# Nanobody substitutions against the tRNA methyltransferase TrmO

The target is TrmO, a tRNA (N6-threonylcarbamoyladenosine(37)-N6)-methyltransferase from Methanobacteriaceae, possibly one domain of it. The binder is a 118-residue nanobody.

Target sequence: MKSNLRDIMDEEIIFRPIGYVQSPYDDVDNMPKSTRQSGDVEAKMIINEEYIESMSSMKAGEEYMVLFYFHKSKGFKQRVPFMGNGPIKGLFSTHAPNRPNPIGVSTIRIKEIDGNVITFTGVDMLDGTPVLDIKDIL

Starting binder: QVQLVETGGGLVQAGGSLRLSCATSGFISSTYDTGWYRQAPGKERELVASILFFSRTDYADSVKGRFTISRDNAKNTISLEMNSLKPDDTAVYYCNIYGQSLGGLNNWGQGTQVTVSS

Structure prediction before any mutation:
Amino acid sequence: MKSNLRDIMDEEIIFRPIGYVQSPYDDVDNMPKSTRQSGDVEAKMIINEEYIESMSSMKAGEEYMVLFYFHKSKGFKQRVPFMGNGPIKGLFSTHAPNRPNPIGVSTIRIKEIDGNVITFTGVDMLDGTPVLDIKDIL
Amino acid sequence: QVQLVETGGGLVQAGGSLRLSCATSGFISSTYDTGWYRQAPGKERELVASILFFSRTDYADSVKGRFTISRDNAKNTISLEMNSLKPDDTAVYYCNIYGQSLGGLNNWGQGTQVTVSS
Repeated sequence: MKSNLRDIMDEEIIFRPIGYVQSPYDDVDNMPKSTRQSGDVEAKMIINEEYIESMSSMKAGEEYMVLFYFHKSKGFKQRVPFMGNGPIKGLFSTHAPNRPNPIGVSTIRIKEIDGNVITFTGVDMLDGTPVLDIKDIL
Repeated sequence: QVQLVETGGGLVQAGGSLRLSCATSGFISSTYDTGWYRQAPGKERELVASILFFSRTDYADSVKGRFTISRDNAKNTISLEMNSLKPDDTAVYYCNIYGQSLGGLNNWGQGTQVTVSS
């Protein structure tokens, strides 16, 4: 293997989902309005059963950081409105989902764990979102 | 969709202070971008303060040093402390959130009126 850093930049880095999200948000344009008035929106994270032991220390009431893939993202612009409505900023100074590698990061609060299924609040994922990783909060 | 209700506006003399509050209907992930906007008569709505991931804050130049945004996730509230108020700060103030997948909420509330007399 060459030690040249330029050769690393030519490589593809392949991630495989560890699970996926079931959420009430099936499209960015079709957010359910009624959930605003009934309290916390819930979603489920279905983790591949091969990782159940990796979940063994997770408990209801705790917060975790979830890394996920914006599977409906297409393309990107290098300058975008901050927070969708604010000043124009460089993409890397924003959380916009359309980016070169459309990786999202959110903190979630666990409501319940049943086997390989995590019910959570703090939902910022569309239905079907692939989960890439879960980490303890920073 | 999370429901947002702004309170704390009123009439205040120049140099005075107000504290605005935004109640949310549920848990807001710490990675949601949250902010306060204002709209004066005849002007476009502008973002004046935001609080982001890891509690990073950002302010419009016109309010830097005078306004402080904060977020209390345990109480599901977002606050804006406004000091050294000027007549130019007169506006309706709105809070909002911006999700990475969900975008900004275009369902703005009624806001809270701030009027600064000279």

Numbering runs sequentially along each chain. The site spans target strands, including V105 to R109, and loops bearing M83, H95 and G122 to L126. All structures and outcomes here are model predictions, untested by experiment. Each design is compared with the parent sequence, the best one up to that point.

## S101G and L105K

Introducing S101G and L105K into CDR3 is predicted to raise binding. Binder G101 keeps the backbone hydrogen bond to target D124 but gives up serine's other bond there and its packing on M125. Binder K105 trades leucine's packing on target M31 for a hydrogen bond to the V28 backbone. Glycine's flexibility or lysine's polar reach may help, though neither is tested alone. Both carry forward.

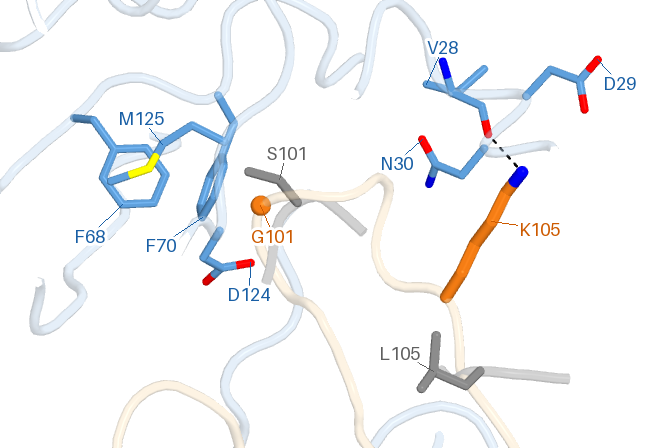
S101G and L105K near target V28, D124 and M125, with old side chains gray, new ones orange and target residues blue. Only one of the repeated predictions is pictured each time, with dashes for its possible hydrogen bonds; the text goes by what most predictions agree on, which may be fewer bonds.

## D33V

With D33V in CDR1, the binder appears to fall far below the parent sequence in predicted binding. Binder D33 packs on target M83 and H95 and hydrogen-bonds to the histidine. With valine, which cannot form that bond, no reliable bound structure emerges. This suggests that a polar partner for H95 helps seat the binder. D33 stays.

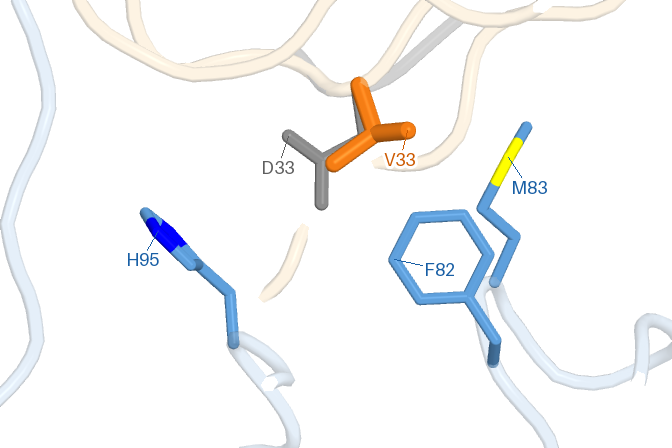
D33V beside target F82, M83 and H95.

## F27N and D33L

The F27N/D33L variant is predicted to bind less strongly. In CDR1, N27 retains the backbone bond to target D40 and packs there, but loses the ring's contacts with E63, R109, T121 and G122. Binder L33 rests against target H95 without a hydrogen bond and leaves M83. Either change could be costly, though the result again fits a preference for aspartate at 33. Neither is kept.

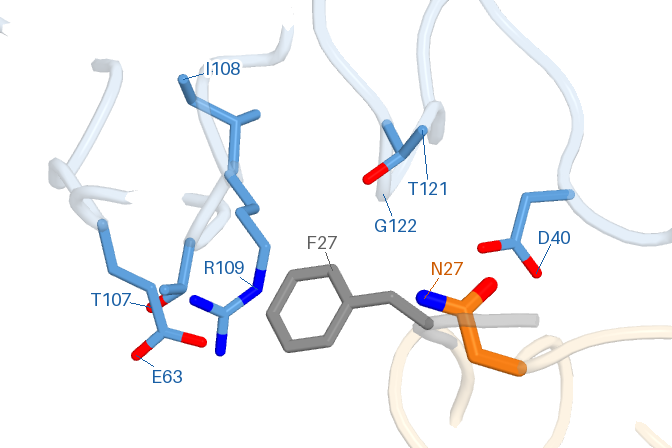
F27N among target D40, E63, R109, T121 and G122.

## T31S and G104P

Against the parent sequence, T31S with G104P is predicted to leave binding about unchanged. In CDR1, S31 keeps threonine's hydrogen bond to the target T107 backbone, adds one to S106, and shifts its packing from G122 to S106 and T107. Binder position 104, in CDR3, grazes target P97 as glycine and M83 and G84 as proline. Contacts seem to be rearranged without net benefit, and the parent sequence stands.

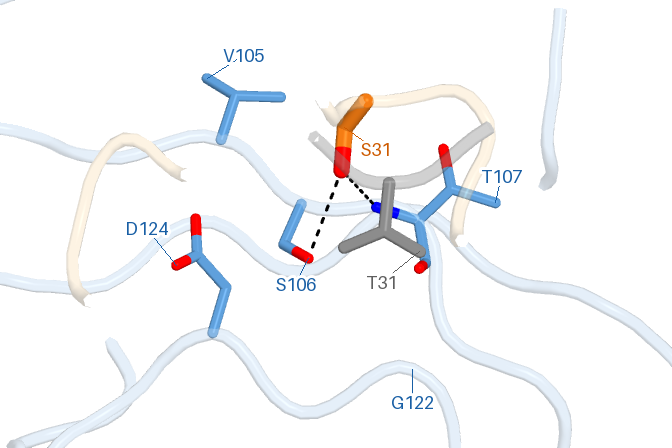
T31S near target S106, T107 and G122.

## G99Q

Introducing G99Q into CDR3 is expected to strengthen binding. Binder G99 only brushes target D124, whereas glutamine packs against it and hydrogen-bonds to the V123 backbone. Binder Q100 also regains a backbone bond to D124, and binder D58 a salt bridge with target K89. The amide plausibly satisfies an available backbone group while filling space beside the loop. Q99 joins the parent sequence.

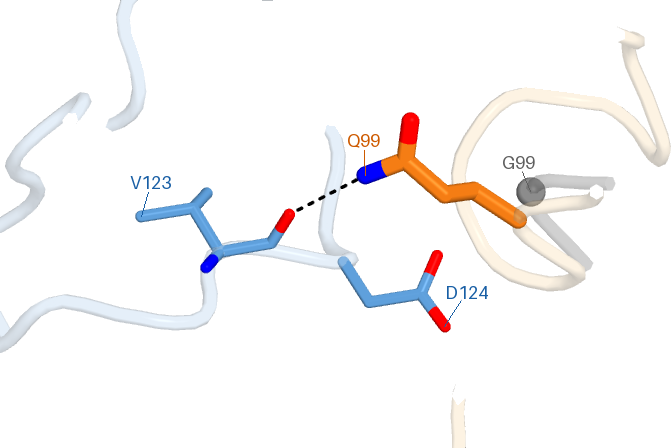
G99Q beside target V123 and D124.

## F53Y and R56N

With F53Y and R56N in CDR2, the binder appears to match the parent sequence in predicted affinity. Binder F53 packs on target H95 and V105, while tyrosine hardly reaches H95. Binder N56 makes no lasting contact, but removes a positive charge from near target K89. Relieved repulsion may offset lost packing, or both may matter little. Neither is retained.

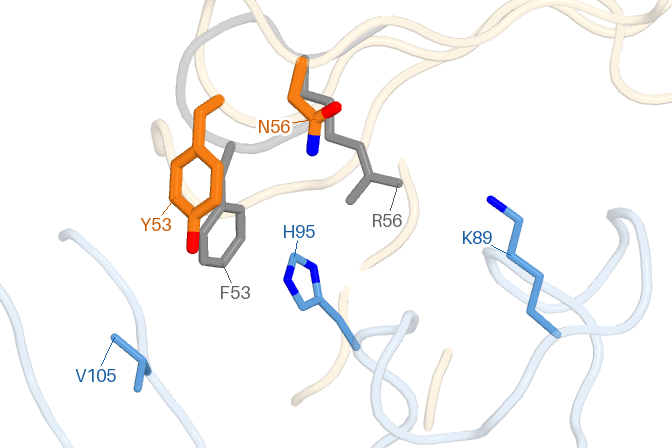
F53Y and R56N with target K89, H95 and V105.

## R56K and L102S

The R56K/L102S variant is expected to bind far less strongly. Binder K56, like asparagine before it, finds no stable partner. In CDR3, L102 lies against target Y25, D124 and M125, while the small, polar serine meets only L126. Binder Y98 also loses its packing on target H95. Since arginine 56 could be replaced in the previous design, lost hydrophobic coverage at 102 is the likelier cause. Both are discarded.

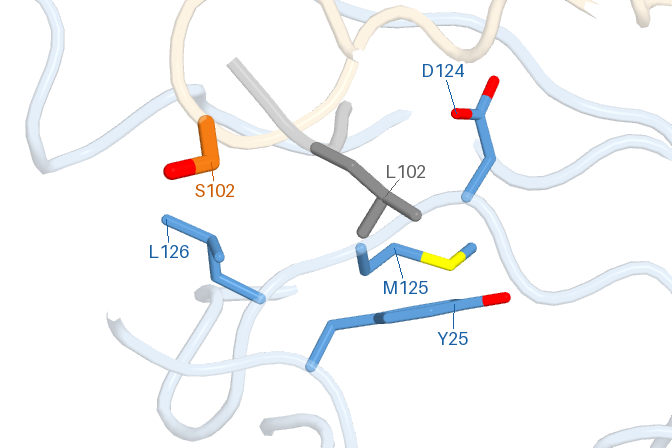
L102S near target Y25, D124, M125 and L126.

## T31H and G104E

Against the parent sequence, T31H with G104E is predicted to give a better binder. Binder T31 packs on target S106 and bonds to the T107 backbone. Histidine instead hydrogen-bonds to E63 and packs across E63, T107, I108, R109 and G122, while binder F27 withdraws from E63 and I108. Binder E104 packs on target A96 and P97, where glycine scarcely reached the proline.

Both larger side chains cover surface that the earlier serine and proline did not span, which may explain the gain, but their contributions cannot be separated. Both carry forward.

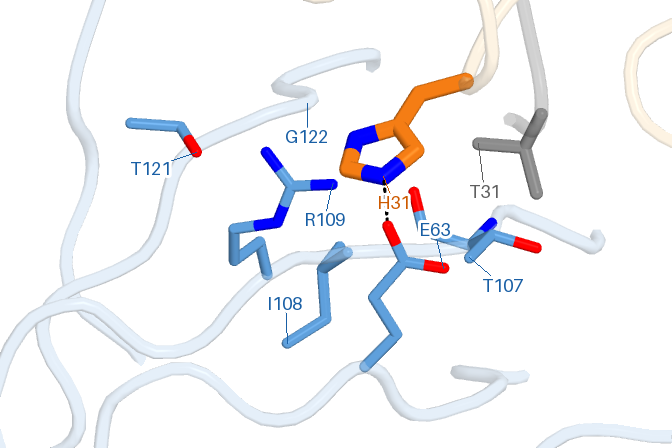
T31H among target E63, T107, I108, R109 and G122, with the old binder laid onto the new pose.

## T34V and Q100A

Introducing T34V and Q100A is predicted to lower binding. Binder position 34, in CDR1, only skims target M83 with either residue. In CDR3, Q100 packs on target F70 and hydrogen-bonds through its side chain to D124 and the V105 backbone. Alanine loses these contacts, keeps the backbone bond to D124 and packs on H95. The visible loss is at 100, but this pair cannot establish the cause. The parent sequence is kept.

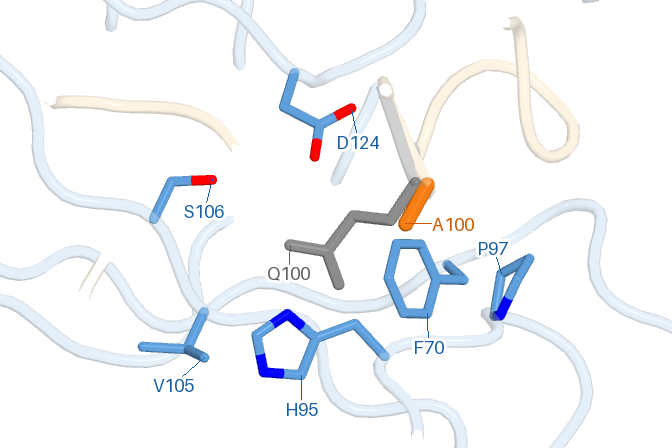
Q100A near target F70, H95, V105 and D124.

## Y98F and Q100T

With Y98F and Q100T in CDR3, the binder appears to bind far more weakly than the parent sequence in the prediction. Binder F98 preserves packing on target M83 and adds G84, while T100 makes the same contacts as alanine did. Binder N106 loses its hydrogen bond to the target M83 backbone. Removing the tyrosine hydroxyl or crowding position 100 with a branched side chain might disturb the loop. Neither is adopted.

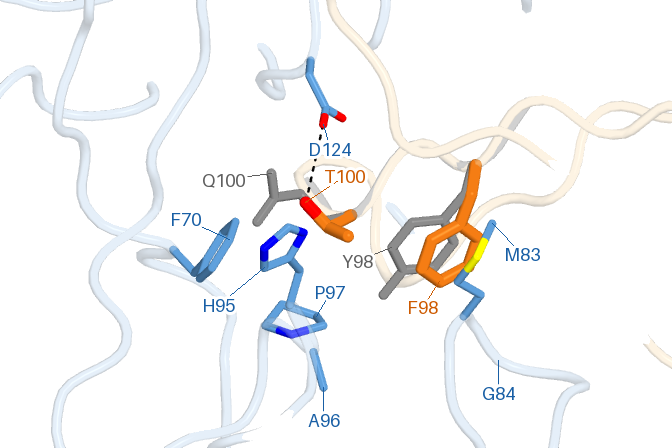
Y98F and Q100T with target F70, M83, G84, H95 and D124.

## L52M and Q100A

The L52M/Q100A variant is predicted to bind about as strongly as the parent sequence. In CDR2, M52 packs on target F82 just as leucine does, consistent with either hydrophobic chain suiting the ring. Binder A100 retains only the backbone bond to target D124. Glutamine's side chain thus looks less important than its contacts imply, and T34V may have contributed to the earlier decline, although its contacts do not show how. The parent sequence remains.

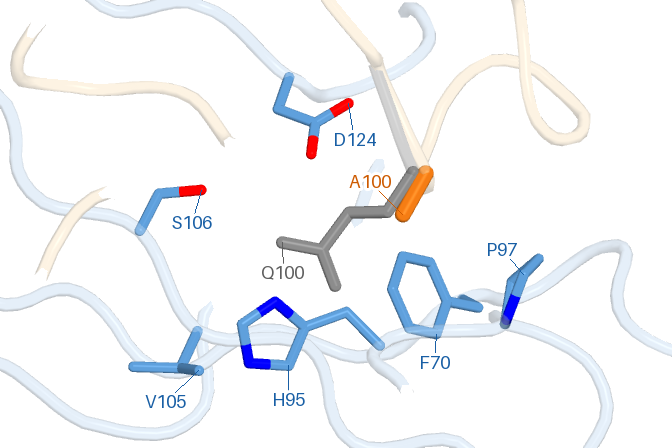
Q100A beside target F70, V105 and D124.

## Q100A and G103R

Against the parent sequence, Q100A with G103R is predicted to leave affinity much the same. Binder A100 again holds target D124 through the backbone alone. In CDR3, R103 forms a salt bridge with target D27, where glycine merely brushed V28. The charge pair may compensate for the lost glutamine, or be worth little in competition with water. Neither substitution is kept.

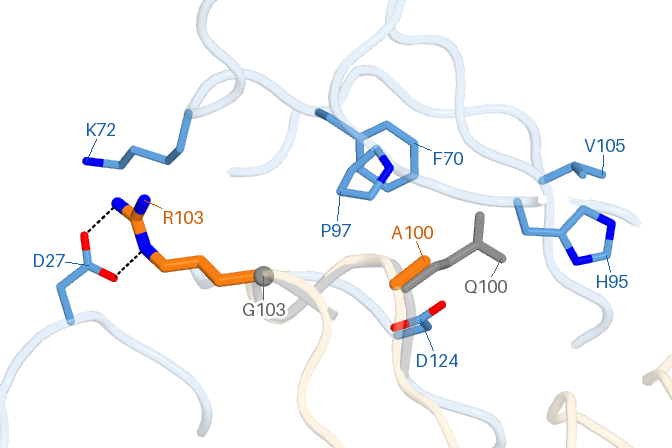
Q100A and G103R with target D27, F70, V105 and D124.

## D58W and Q100A

Introducing D58W and Q100A is expected to leave binding essentially intact. In CDR2, D58 now sits at the fringe of target F82 and K89, while tryptophan packs on F82 and P87. Binder A100 keeps just its backbone bond to target D124, and binder D33 loses contact with target M83. The added aromatic surface brings no net gain in this pairing, so the parent sequence stands.

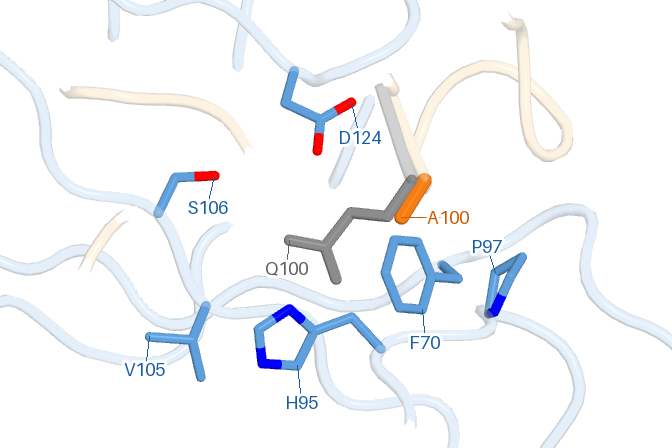
Q100A near target F70, H95, V105 and D124.

## F53Y and G101A

With F53Y and G101A in place, the binder appears to underperform the parent sequence in predicted binding. Binder Y53 loses phenylalanine's packing on target H95 and V105. Binder A101 keeps the backbone bond to target D124 and adds packing on D124 and M125, but neighboring L102 loses target L126. F53Y was tolerated alongside R56N, so glycine may suit this stretch better, as the S101G design also suggests, though neither result isolates it. Both are dropped.

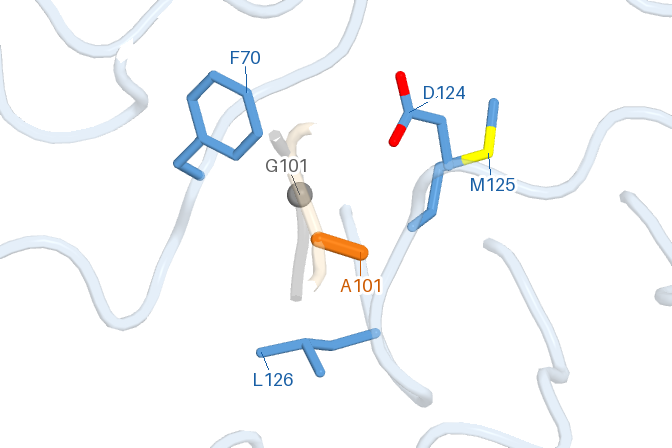
G101A beside target D124, M125 and L126.

## Y98L and L102V

The Y98L/L102V variant is predicted to bind much less strongly. Binder L98 still packs on target M83, and V102 keeps leucine's contacts with target Y25 and L126 while adding M125. These contacts do not explain the drop. However, binder N106 again loses its bond to the target M83 backbone, as with Y98F, hinting that tyrosine helps organize CDR3. Shortening L102 may also contribute. Neither is kept.

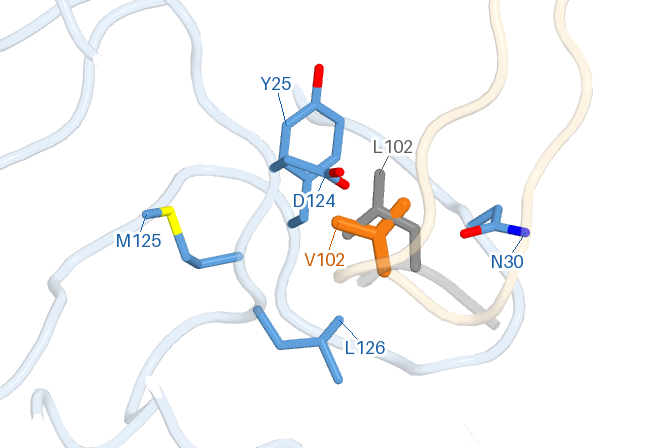
L102V near target Y25, M125 and L126.

## The resulting design

The best design carries T31H, G99Q, S101G, G104E and L105K. It is predicted to bind far better than the starting binder, with a confidently modelled interface.

Final binder: QVQLVETGGGLVQAGGSLRLSCATSGFISSHYDTGWYRQAPGKERELVASILFFSRTDYADSVKGRFTISRDNAKNTISLEMNSLKPDDTAVYYCNIYQQGLGEKNNWGQGTQVTVSS

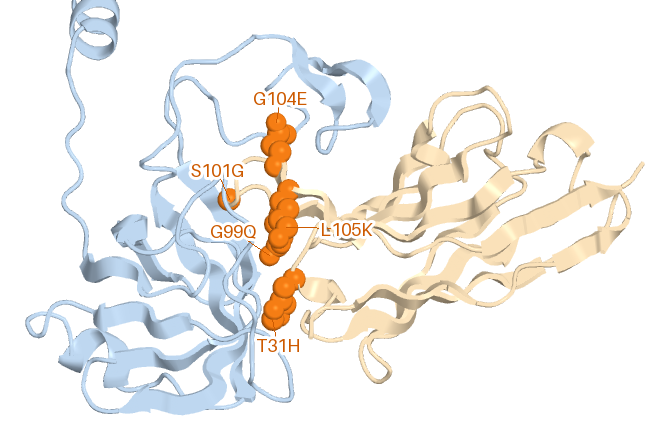
The final complex, with the target pale blue, the binder pale orange and side chains that differ from the start as orange spheres.

## What the target favors

The predictions favor a polar partner for target H95, supplied by binder D33, and glutamine at binder position 99 to reach the target V123 backbone. These are the two preferences isolated by single substitutions. Binder Y32 and the backbones of 100 and 101 also hold the target V123–D124 loop, with glycine apparently preferred at 101.

Paired substitutions support histidine at binder 31, against target E63 and the T107–R109 strand, and glutamate at 104, over target A96 and P97. Binder Y98 on target M83 and L102 on target Y25 and L126 look worth preserving, since every design replacing either has much weaker predicted binding. Binder L47 and L52 provide hydrophobic cover for target F82.

The predictions argue against hydrophobic replacements for binder D33, smaller residues at 98 or 102, and possibly threonine at 100, where alanine is usually tolerated. Alongside that alanine, an extra salt bridge from 103 or aromatic packing from 58 offers no predicted advantage.